The binder covers a mostly helical face of its target, a HEPN domain-containing protein, where exposed aromatic and aliphatic side chains lie among charged ones and loops offer backbone groups for hydrogen bonding. All structures here are computed rather than measured, as is every gain, loss or lack of change.

Target sequence: MAIINTFAKCLESPYLVEDPEASARIGELLTKAADRLEGASNIQTSGQGDPADVVFLSYEAMFCCLRALVYARGYREMGLRCLLLACEALYVKTGELDVEHLRRFELAQRLKLAPADAVADASAFVKRTLELIG

Starting binder: SKIDKVVELYKKVEEAPYDEMHDPFIDLLEELSDIDVPDEVTEAIAKNFKLTSLKARILFVFILNYIFAYSKDDADEVFERKKKAQQ

This is the structural model for those sequences.
């Protein structure tokens, strides 16, 4: 198998599977995304607490959005690379989702976002996700 | 050993304030990149660190999900099992 760098190659690999039951989990994922975002926002606005937790909760919210979007199309990931490639193919290349949402998620993943930026990025991603599949 | 180095780097990440966390985190990911046995890593983490904080959950789950290609669900399950075993 060549390097997995496309949605099509993900589907030929064990790292992304078609799963018609995956869409049943969207409600759970969207609820968790909102809960994580609220937690992050509360810590950030309070000025009390660990800035790392703000970023980590924001990251979790964005991760839930990625999973919800991909699961809504009947797929399930076995890791982050194919989740991102699937989201890119299914929503970014169609013009429905700005690729910047994925770029900001990856920055959060690498611990490169300030806490306020992470909250803002997660909020925007949750909002767009709800518009697309909510 | 590789596992001793992983434990050392994990400790640096866990103890660092957020604005100093990135560099040891990248070092940790690089050290993990050529380890083939995820149980060796998760067992070492569980033996040396409490799994009670949000940071602990995120770091543990991320290692499994990103380095070892676990699904999010499978990584969460391993974390919960290790956390329960500490109690």
């Amino acid at each position: 198998m060549a390097i997995i760098n496309t949605f099509a190659k993900c589907l030929e690999s064990p790292y992304l599977v078609e799963d018609p039951e995956a869409s049943a989990r969207i409600g759970e994922l969207l609820t968790k995304a909102a809960d994580r975002l609220e937690g992050a926002s509360n810590i950030q606005t309070s000025g009390q607490g660990d800035p790392a937790d703000v970023v980590f909760l924001s990251y979790e919210a964005m991760f839930c959005c990625l999973r919800a979007l991909v699961y809504a199309r009947g797929y399930r990931e076995m890791g982050l690379r194919c989740l991102l490639l699937a989201c890119e193919a299914l929503y970014v290349k169609t013009g429905e989702l700005d690729v910047e949402h994925l770029r900001r998620f990856e920055l959060a993943q690498r611990l490169k976002l300030a806490p306020a930026d992470a909250v803002a990025d997660a909020s925007a991603f949750v909002k767009r996700t709800l518009e697309l599949i909510g | 050993s590789k596992i001793d180095k992983v434990v050392e780097l994990y400790k640096k990440v866990e103890e660092a304030p957020y604005d100093e966390m990135h560099d040891p985190f990248i070092d940790l990911l690089e050290e993990l990149s050529d380890i083939d046995v995820p149980d060796e890593v998760t067992e070492a983490i569980a033996k040396n660190f409490k799994l009670t904080s949000l940071k602990a959950r995120i770091l543990f789950v991320f290692i499994l999900n990103y380095i070892f290609a676990y699904s999010k669900d499978d990584a969460d399950e391993v974390f919960e099992r290790k956390k329960k075993a500490q109690q």

Binder helix 4 runs across this face, with L54, K55 and I58 around target F56, and N65 and Y66 against target L80. Binder Y18, M21 and F25 gather at target L111, while binder K72 and D73 form salt bridges nearby on the same face. Each variant is made on the best design so far, called the template, and compared with it.

## Variant 1: I58→Y

The calculation strongly favors I58→Y, in binder helix 4. Isoleucine rests against target F56 and E60. Tyrosine keeps F56, trades E60 for target Y59 and L111, and hydrogen-bonds to the backbone of target Q109. Elsewhere, binder Y70 gains a backbone hydrogen bond with target G79.

The likely explanation is that the ring reaches nonpolar surface beyond the range of isoleucine, while its hydroxyl finds a partner to offset the cost of leaving water. This variant becomes the template.

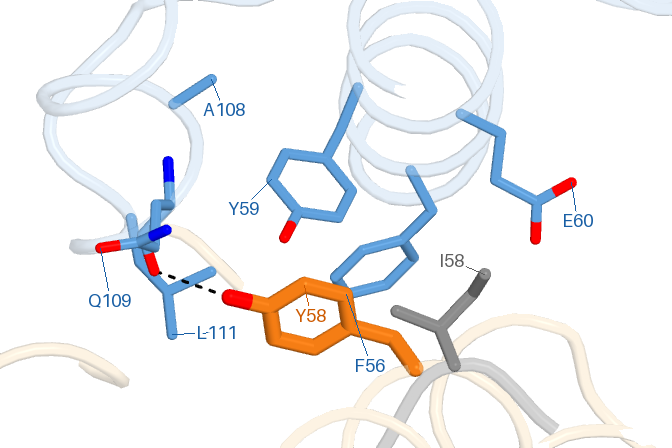
I58→Y, with the old side chain in gray, the new one in orange, and target residues including F56, Y59, Q109 and L111 in blue. Each close-up shows one of several predicted models, with close polar atoms joined by dashes; the text goes by what most predictions agree on, which may be fewer bonds.

## Variant 2: H22→Y

H22→Y, in helix 2, leaves predicted binding about the same. Histidine touches target K112 and hydrogen-bonds to the backbone of target R110, whereas tyrosine lies against both without that bond. Either the bond is worth little or the added packing compensates for it. The template keeps H22.

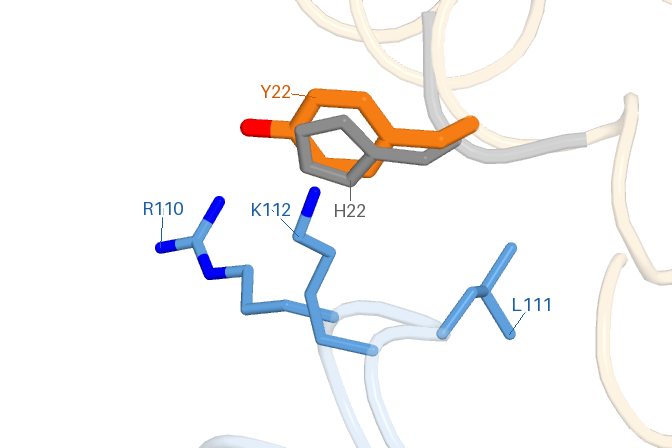
H22→Y beside target R110, L111 and K112.

## Variant 3: L54→S

L54→S, in helix 4, is predicted to diminish binding sharply. Leucine nestles against target D53, F56 and L57, and with serine the binder cannot be placed reliably, so there are no new contacts to read. A small polar side chain presumably cannot cover this largely hydrophobic patch. L54 stays.

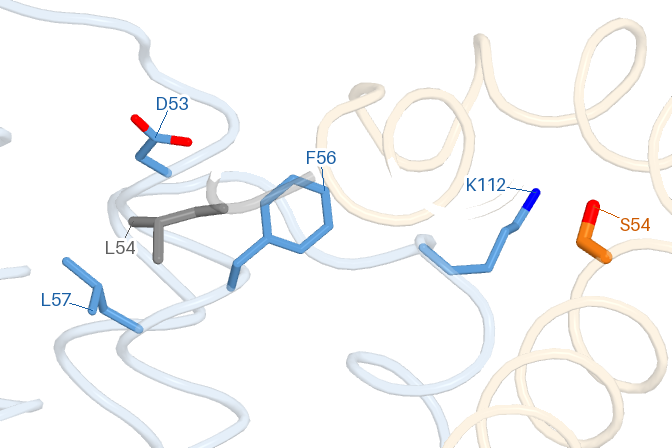
L54→S laid onto the template's pose, near target D53, F56 and L57.

## Variant 4: S71→L

In the loop between helices 4 and 5, S71→L is heavily disfavored by the calculation. Serine sits against target M78, but the leucine variant has no dependable binding arrangement. Although leucine might seem a natural partner for methionine, this spot may lack room for it, or the loop may need serine to hold its shape. The mutation is dropped.

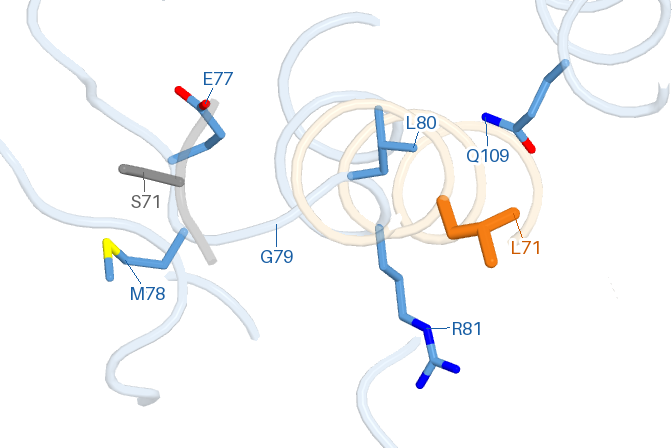
S71→L superimposed on the template's pose, with target E77, M78, G79 and L80.

## Variant 5: K72→Y

The calculation is essentially indifferent to K72→Y, in helix 5. In this template, lysine lies along target F63 and R67. Tyrosine retains those contacts, touches and hydrogen-bonds to target E60, and adds a backbone hydrogen bond to target E77, which binder S71 now also meets.

More contacts need not mean a better design, perhaps because new hydrogen bonds partly just replace those made with water. K72 remains.

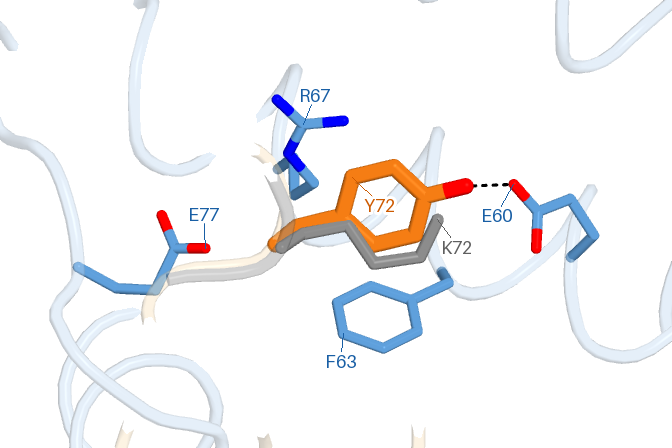
K72→Y among target E60, F63, R67 and E77.

## Variant 6: Y18→D

A large drop in binding is predicted for Y18→D, in the loop before helix 2. Tyrosine covers target A52, V55, L111 and L113 and hydrogen-bonds to the L113 backbone. Aspartate keeps only A52 from that group, bonding to its backbone, and brings a negative charge close to target D50. Lost hydrophobic coverage and charge repulsion could both contribute. The template keeps Y18.

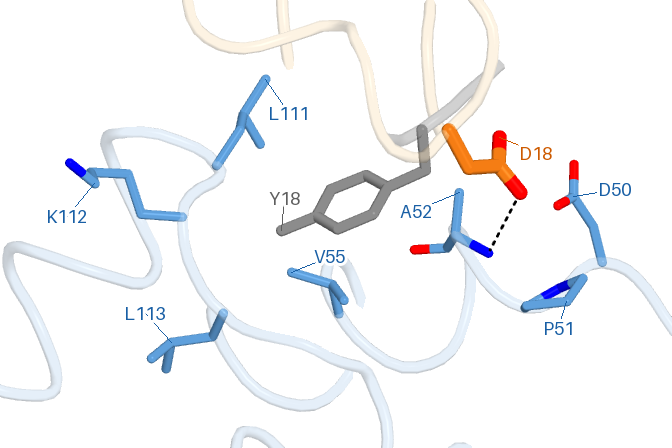
Y18→D with target D50, A52, V55, L111 and L113.

## Variant 7: S71→Y

S71→Y is strongly disfavored by the calculation. Where serine holds the binder loop against target M78, tyrosine leaves the position of the whole binder uncertain. Since tyrosine also carries a hydroxyl, that group alone is evidently not enough, and the bulk it shares with leucine is the more plausible problem. S71 is retained.

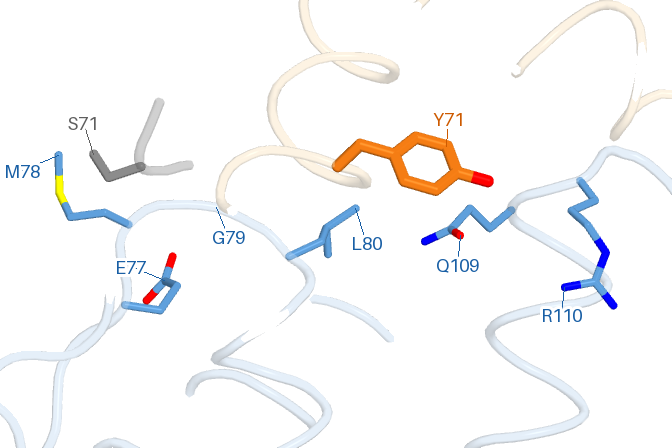
S71→Y overlaid on the template's pose, near target E77, M78, L80 and Q109.

## Variant 8: K55→S

Back in helix 4, K55→S is expected to diminish binding greatly. Lysine leans on target F56, and the serine variant yields no trustworthy model of the complex. Lysine is more than a charge: its long hydrocarbon stem can cover part of an aromatic ring, which serine is probably too short to do here. The template is unchanged.

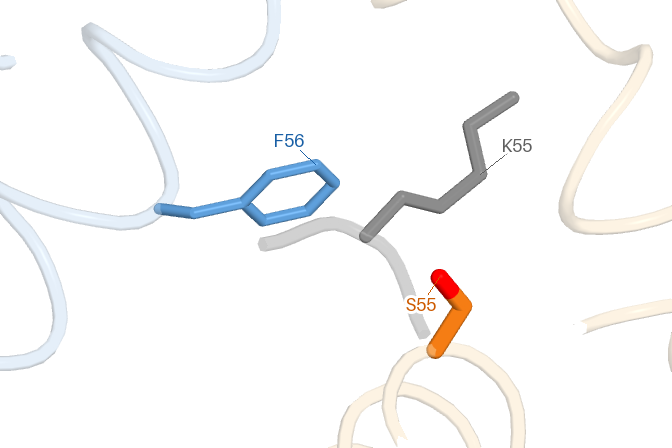
K55→S placed on the template's pose, next to target F56.

## Variant 9: Y18→V

Predicted binding holds roughly steady with Y18→V. Valine keeps target A52 and picks up P51 and P115, giving up the tyrosine's contacts with target V55, L111 and L113, including the hydrogen bond. Binder F25 gains contact with target R110, and the backbone bond between binder Y70 and target G79 disappears.

Set beside the aspartate result, this suggests that the loop position needs some nonpolar contact but not specifically an aromatic ring. Y18 stays in the template.

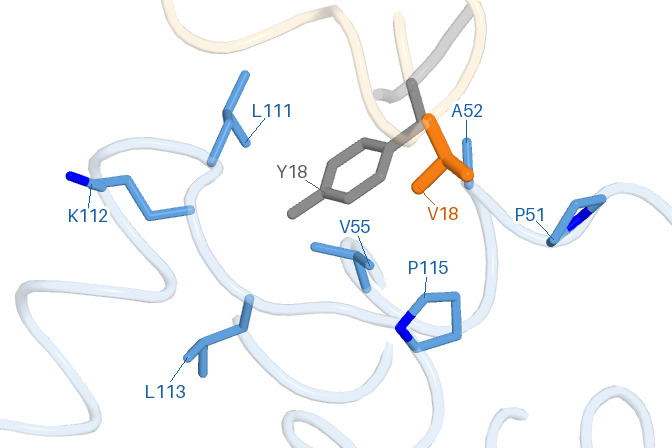
Y18→V with target P51, A52, V55, L111, L113 and P115.

## Variant 10: K55→Y

The calculation disfavors K55→Y by a wide margin. Tyrosine touches target F56 just as lysine does, so its own contacts do not explain the drop. However, binder M21 loses its contact with F56, which hints that the wider side chain disturbs the way helices 2 and 4 share that ring. K55 is kept.

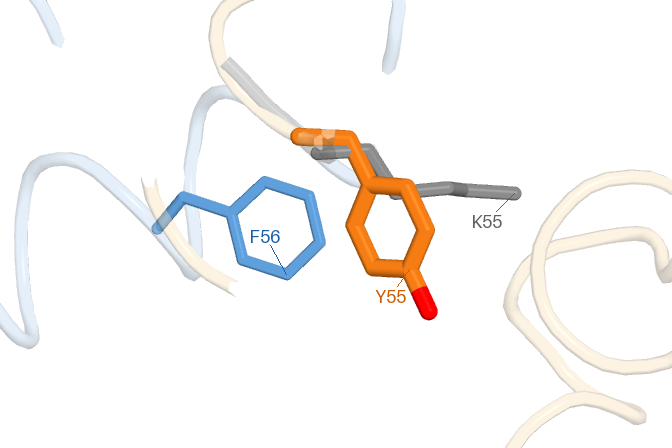
K55→Y beside target F56.

## Variant 11: K72→L

K72→L is predicted to diminish binding. Leucine preserves the lysine's contacts with target F63 and R67, but binder N65 parts from F63 and binder Y70 loses its backbone bond to target G79. That bond also disappears with Y18→V at no evident cost, so it is a weak explanation by itself.

Because lysine and tyrosine are both tolerated, the position may prefer a long side chain with a polar tip. Leucine is not carried forward.

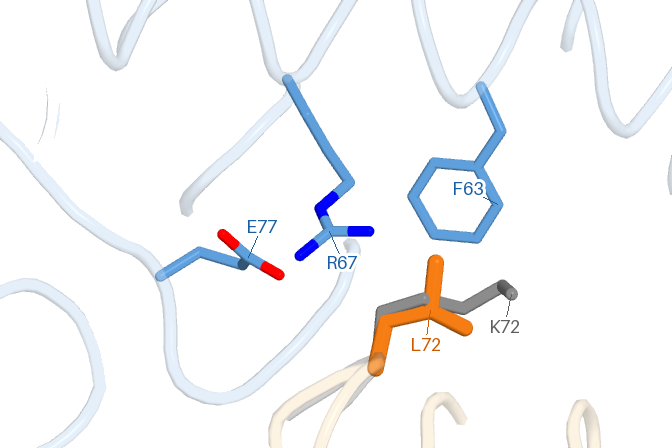
K72→L near target F63, R67 and E77.

## Variant 12: N65→T

N65→T, in helix 4, is predicted to boost binding. Threonine keeps the asparagine's contacts with target F63 and L80, and its backbone now hydrogen-bonds to the backbone of L80. Binder S71 also comes into contact with target E77.

The new bond does not use the threonine hydroxyl. More likely, the compact, less polar side chain suits these hydrophobic neighbors and lets the main chains settle together. This variant, carrying Y58 and T65, becomes the template.

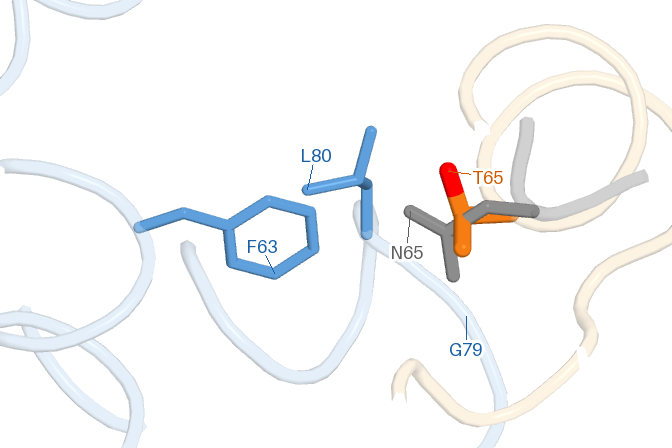
N65→T with target F63, G79 and L80.

## Variant 13: R57→N

R57→N, also in helix 4, comes out about neutral in the calculation. Arginine forms a salt bridge with target E60, which asparagine only grazes. The bridge appears to add little, as often happens when charged groups can be well solvated on their own. R57 remains.

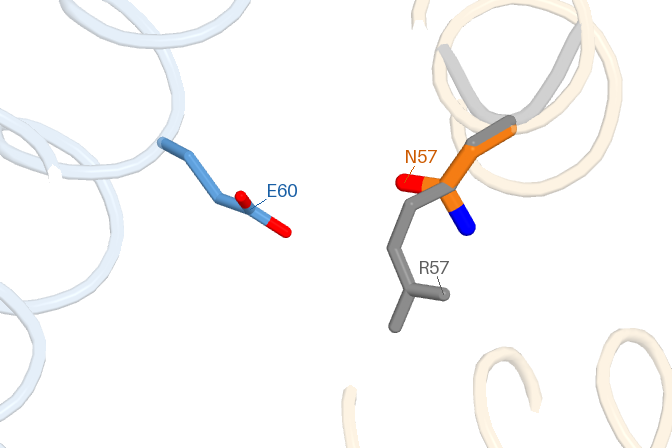
R57→N opposite target E60.

## Variant 14: A69→P

No appreciable change in binding is predicted for A69→P, in the loop after helix 4. Both residues touch target Y15, but the alanine's backbone hydrogen bond with target G79 is absent with proline, which has no amide hydrogen to donate. A stiffer loop might offset the loss, or the bond may be dispensable. The template keeps A69.

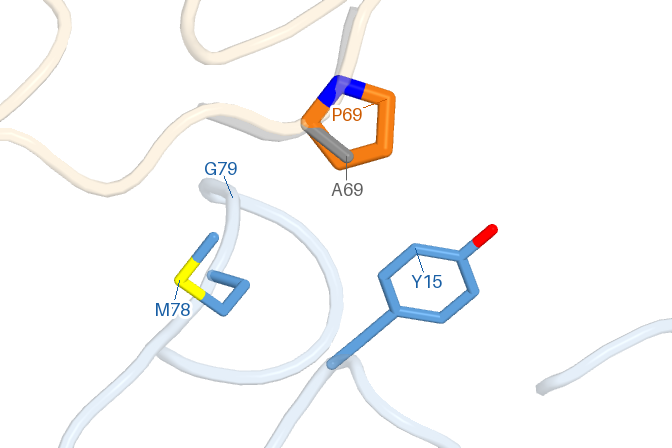
A69→P near target Y15, M78 and G79.

## Variant 15: S71→Y with T65

On the template containing T65, S71→Y is again strongly disfavored by the calculation. Serine now contacts target E77 as well as M78, and with tyrosine no credible docked arrangement emerges. The mutation at position 65 does not seem to make this loop any more tolerant of bulk, and S71 stays.

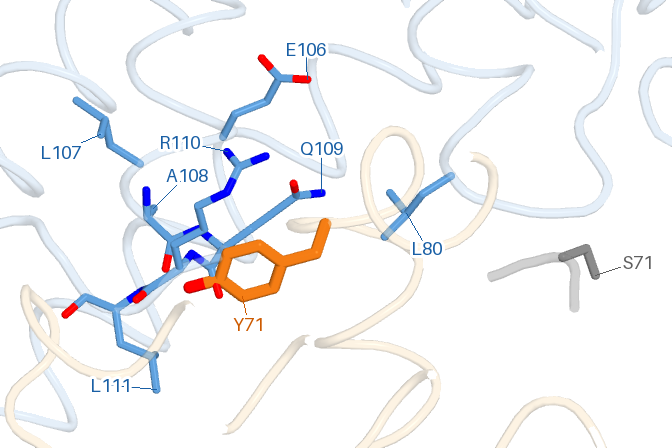
S71→Y laid onto the T65 template's pose, with target L80, E106, Q109 and R110.

## Variant 16: K72→L with T65

Repeated on this template, K72→L is predicted to diminish binding severely. Here lysine forms a salt bridge with target E60 and a backbone hydrogen bond to target E77, and it lies along target F63 and R67 despite the arginine's like charge. Leucine retains only the packing against F63 and R67. Binder L54 also loses target F56, and binder S71 loses target E77.

The penalty is larger than on the earlier template, plausibly because lysine now has more interactions to lose. K72 is retained.

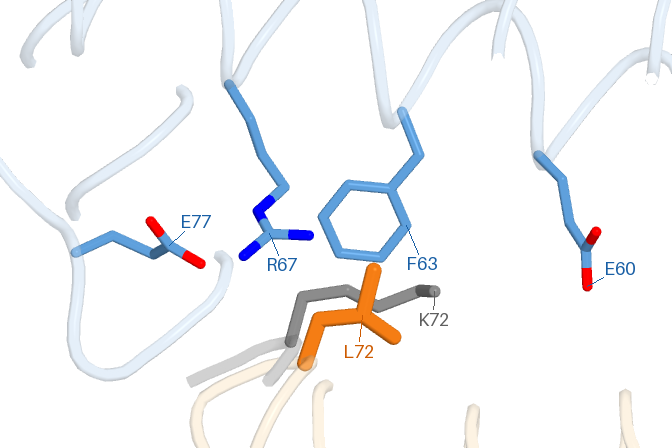
K72→L on the T65 template, among target E60, F63, R67 and E77.

## Variant 17: K55→H

The calculation heavily disfavors K55→H. Histidine maintains the lysine's contact with target F56, yet binder M21 loses that ring, as it does with K55→Y. The serine, tyrosine and histidine results together suggest a need for a long, slender side chain, although lysine's positive charge could matter too. K55 stays.

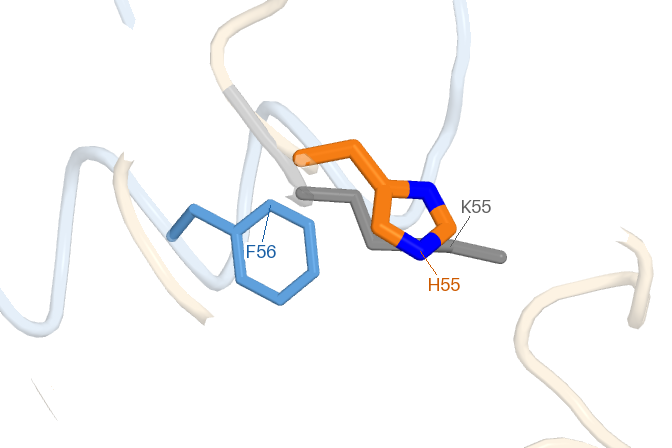
K55→H next to target F56.

## The best design and what the target wants

The best design in the series combines I58→Y and N65→T, and the calculation favors it strongly over the start, with a confidently modelled interface.

Final binder: SKIDKVVELYKKVEEAPYDEMHDPFIDLLEELSDIDVPDEVTEAIAKNFKLTSLKARYLFVFILTYIFAYSKDDADEVFERKKKAQQ

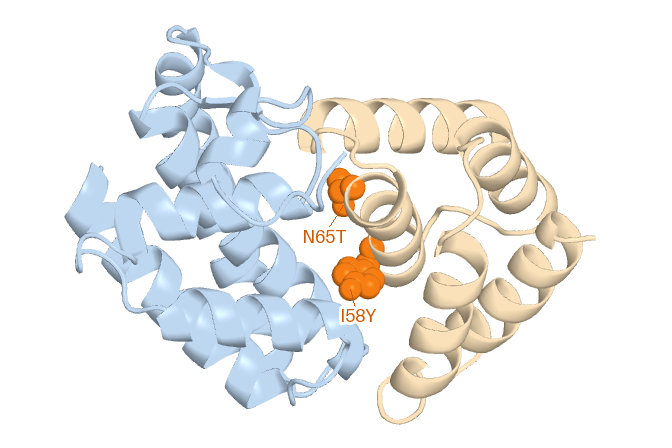
The final complex, with the target in pale blue, the binder in pale orange, and the side chains from I58→Y and N65→T as orange spheres.

The predictions favor a binder that closely surrounds target F56 and L111. That means tyrosine at binder position 58 to span both and reach the target Q109 backbone, a hydrophobic leucine at 54, and lysine at 55 sharing F56 with binder M21. Binder position 18 accepts either tyrosine or valine against the neighboring nonpolar surface.

Around target F63 and the stretch from E77 to L80, the predictions favor a close backbone fit, with a compact threonine at binder position 65, a small serine at 71 and a long, polar-tipped residue at 72. Binder positions 22, 57 and 69 each tolerate the one substitution tried, even though it removes a polar interaction.

The changes to avoid, on these predictions, are serine at binder position 54 or 55, a ring at 55, bulk at 71, leucine at 72, and a negative charge at 18 next to target D50.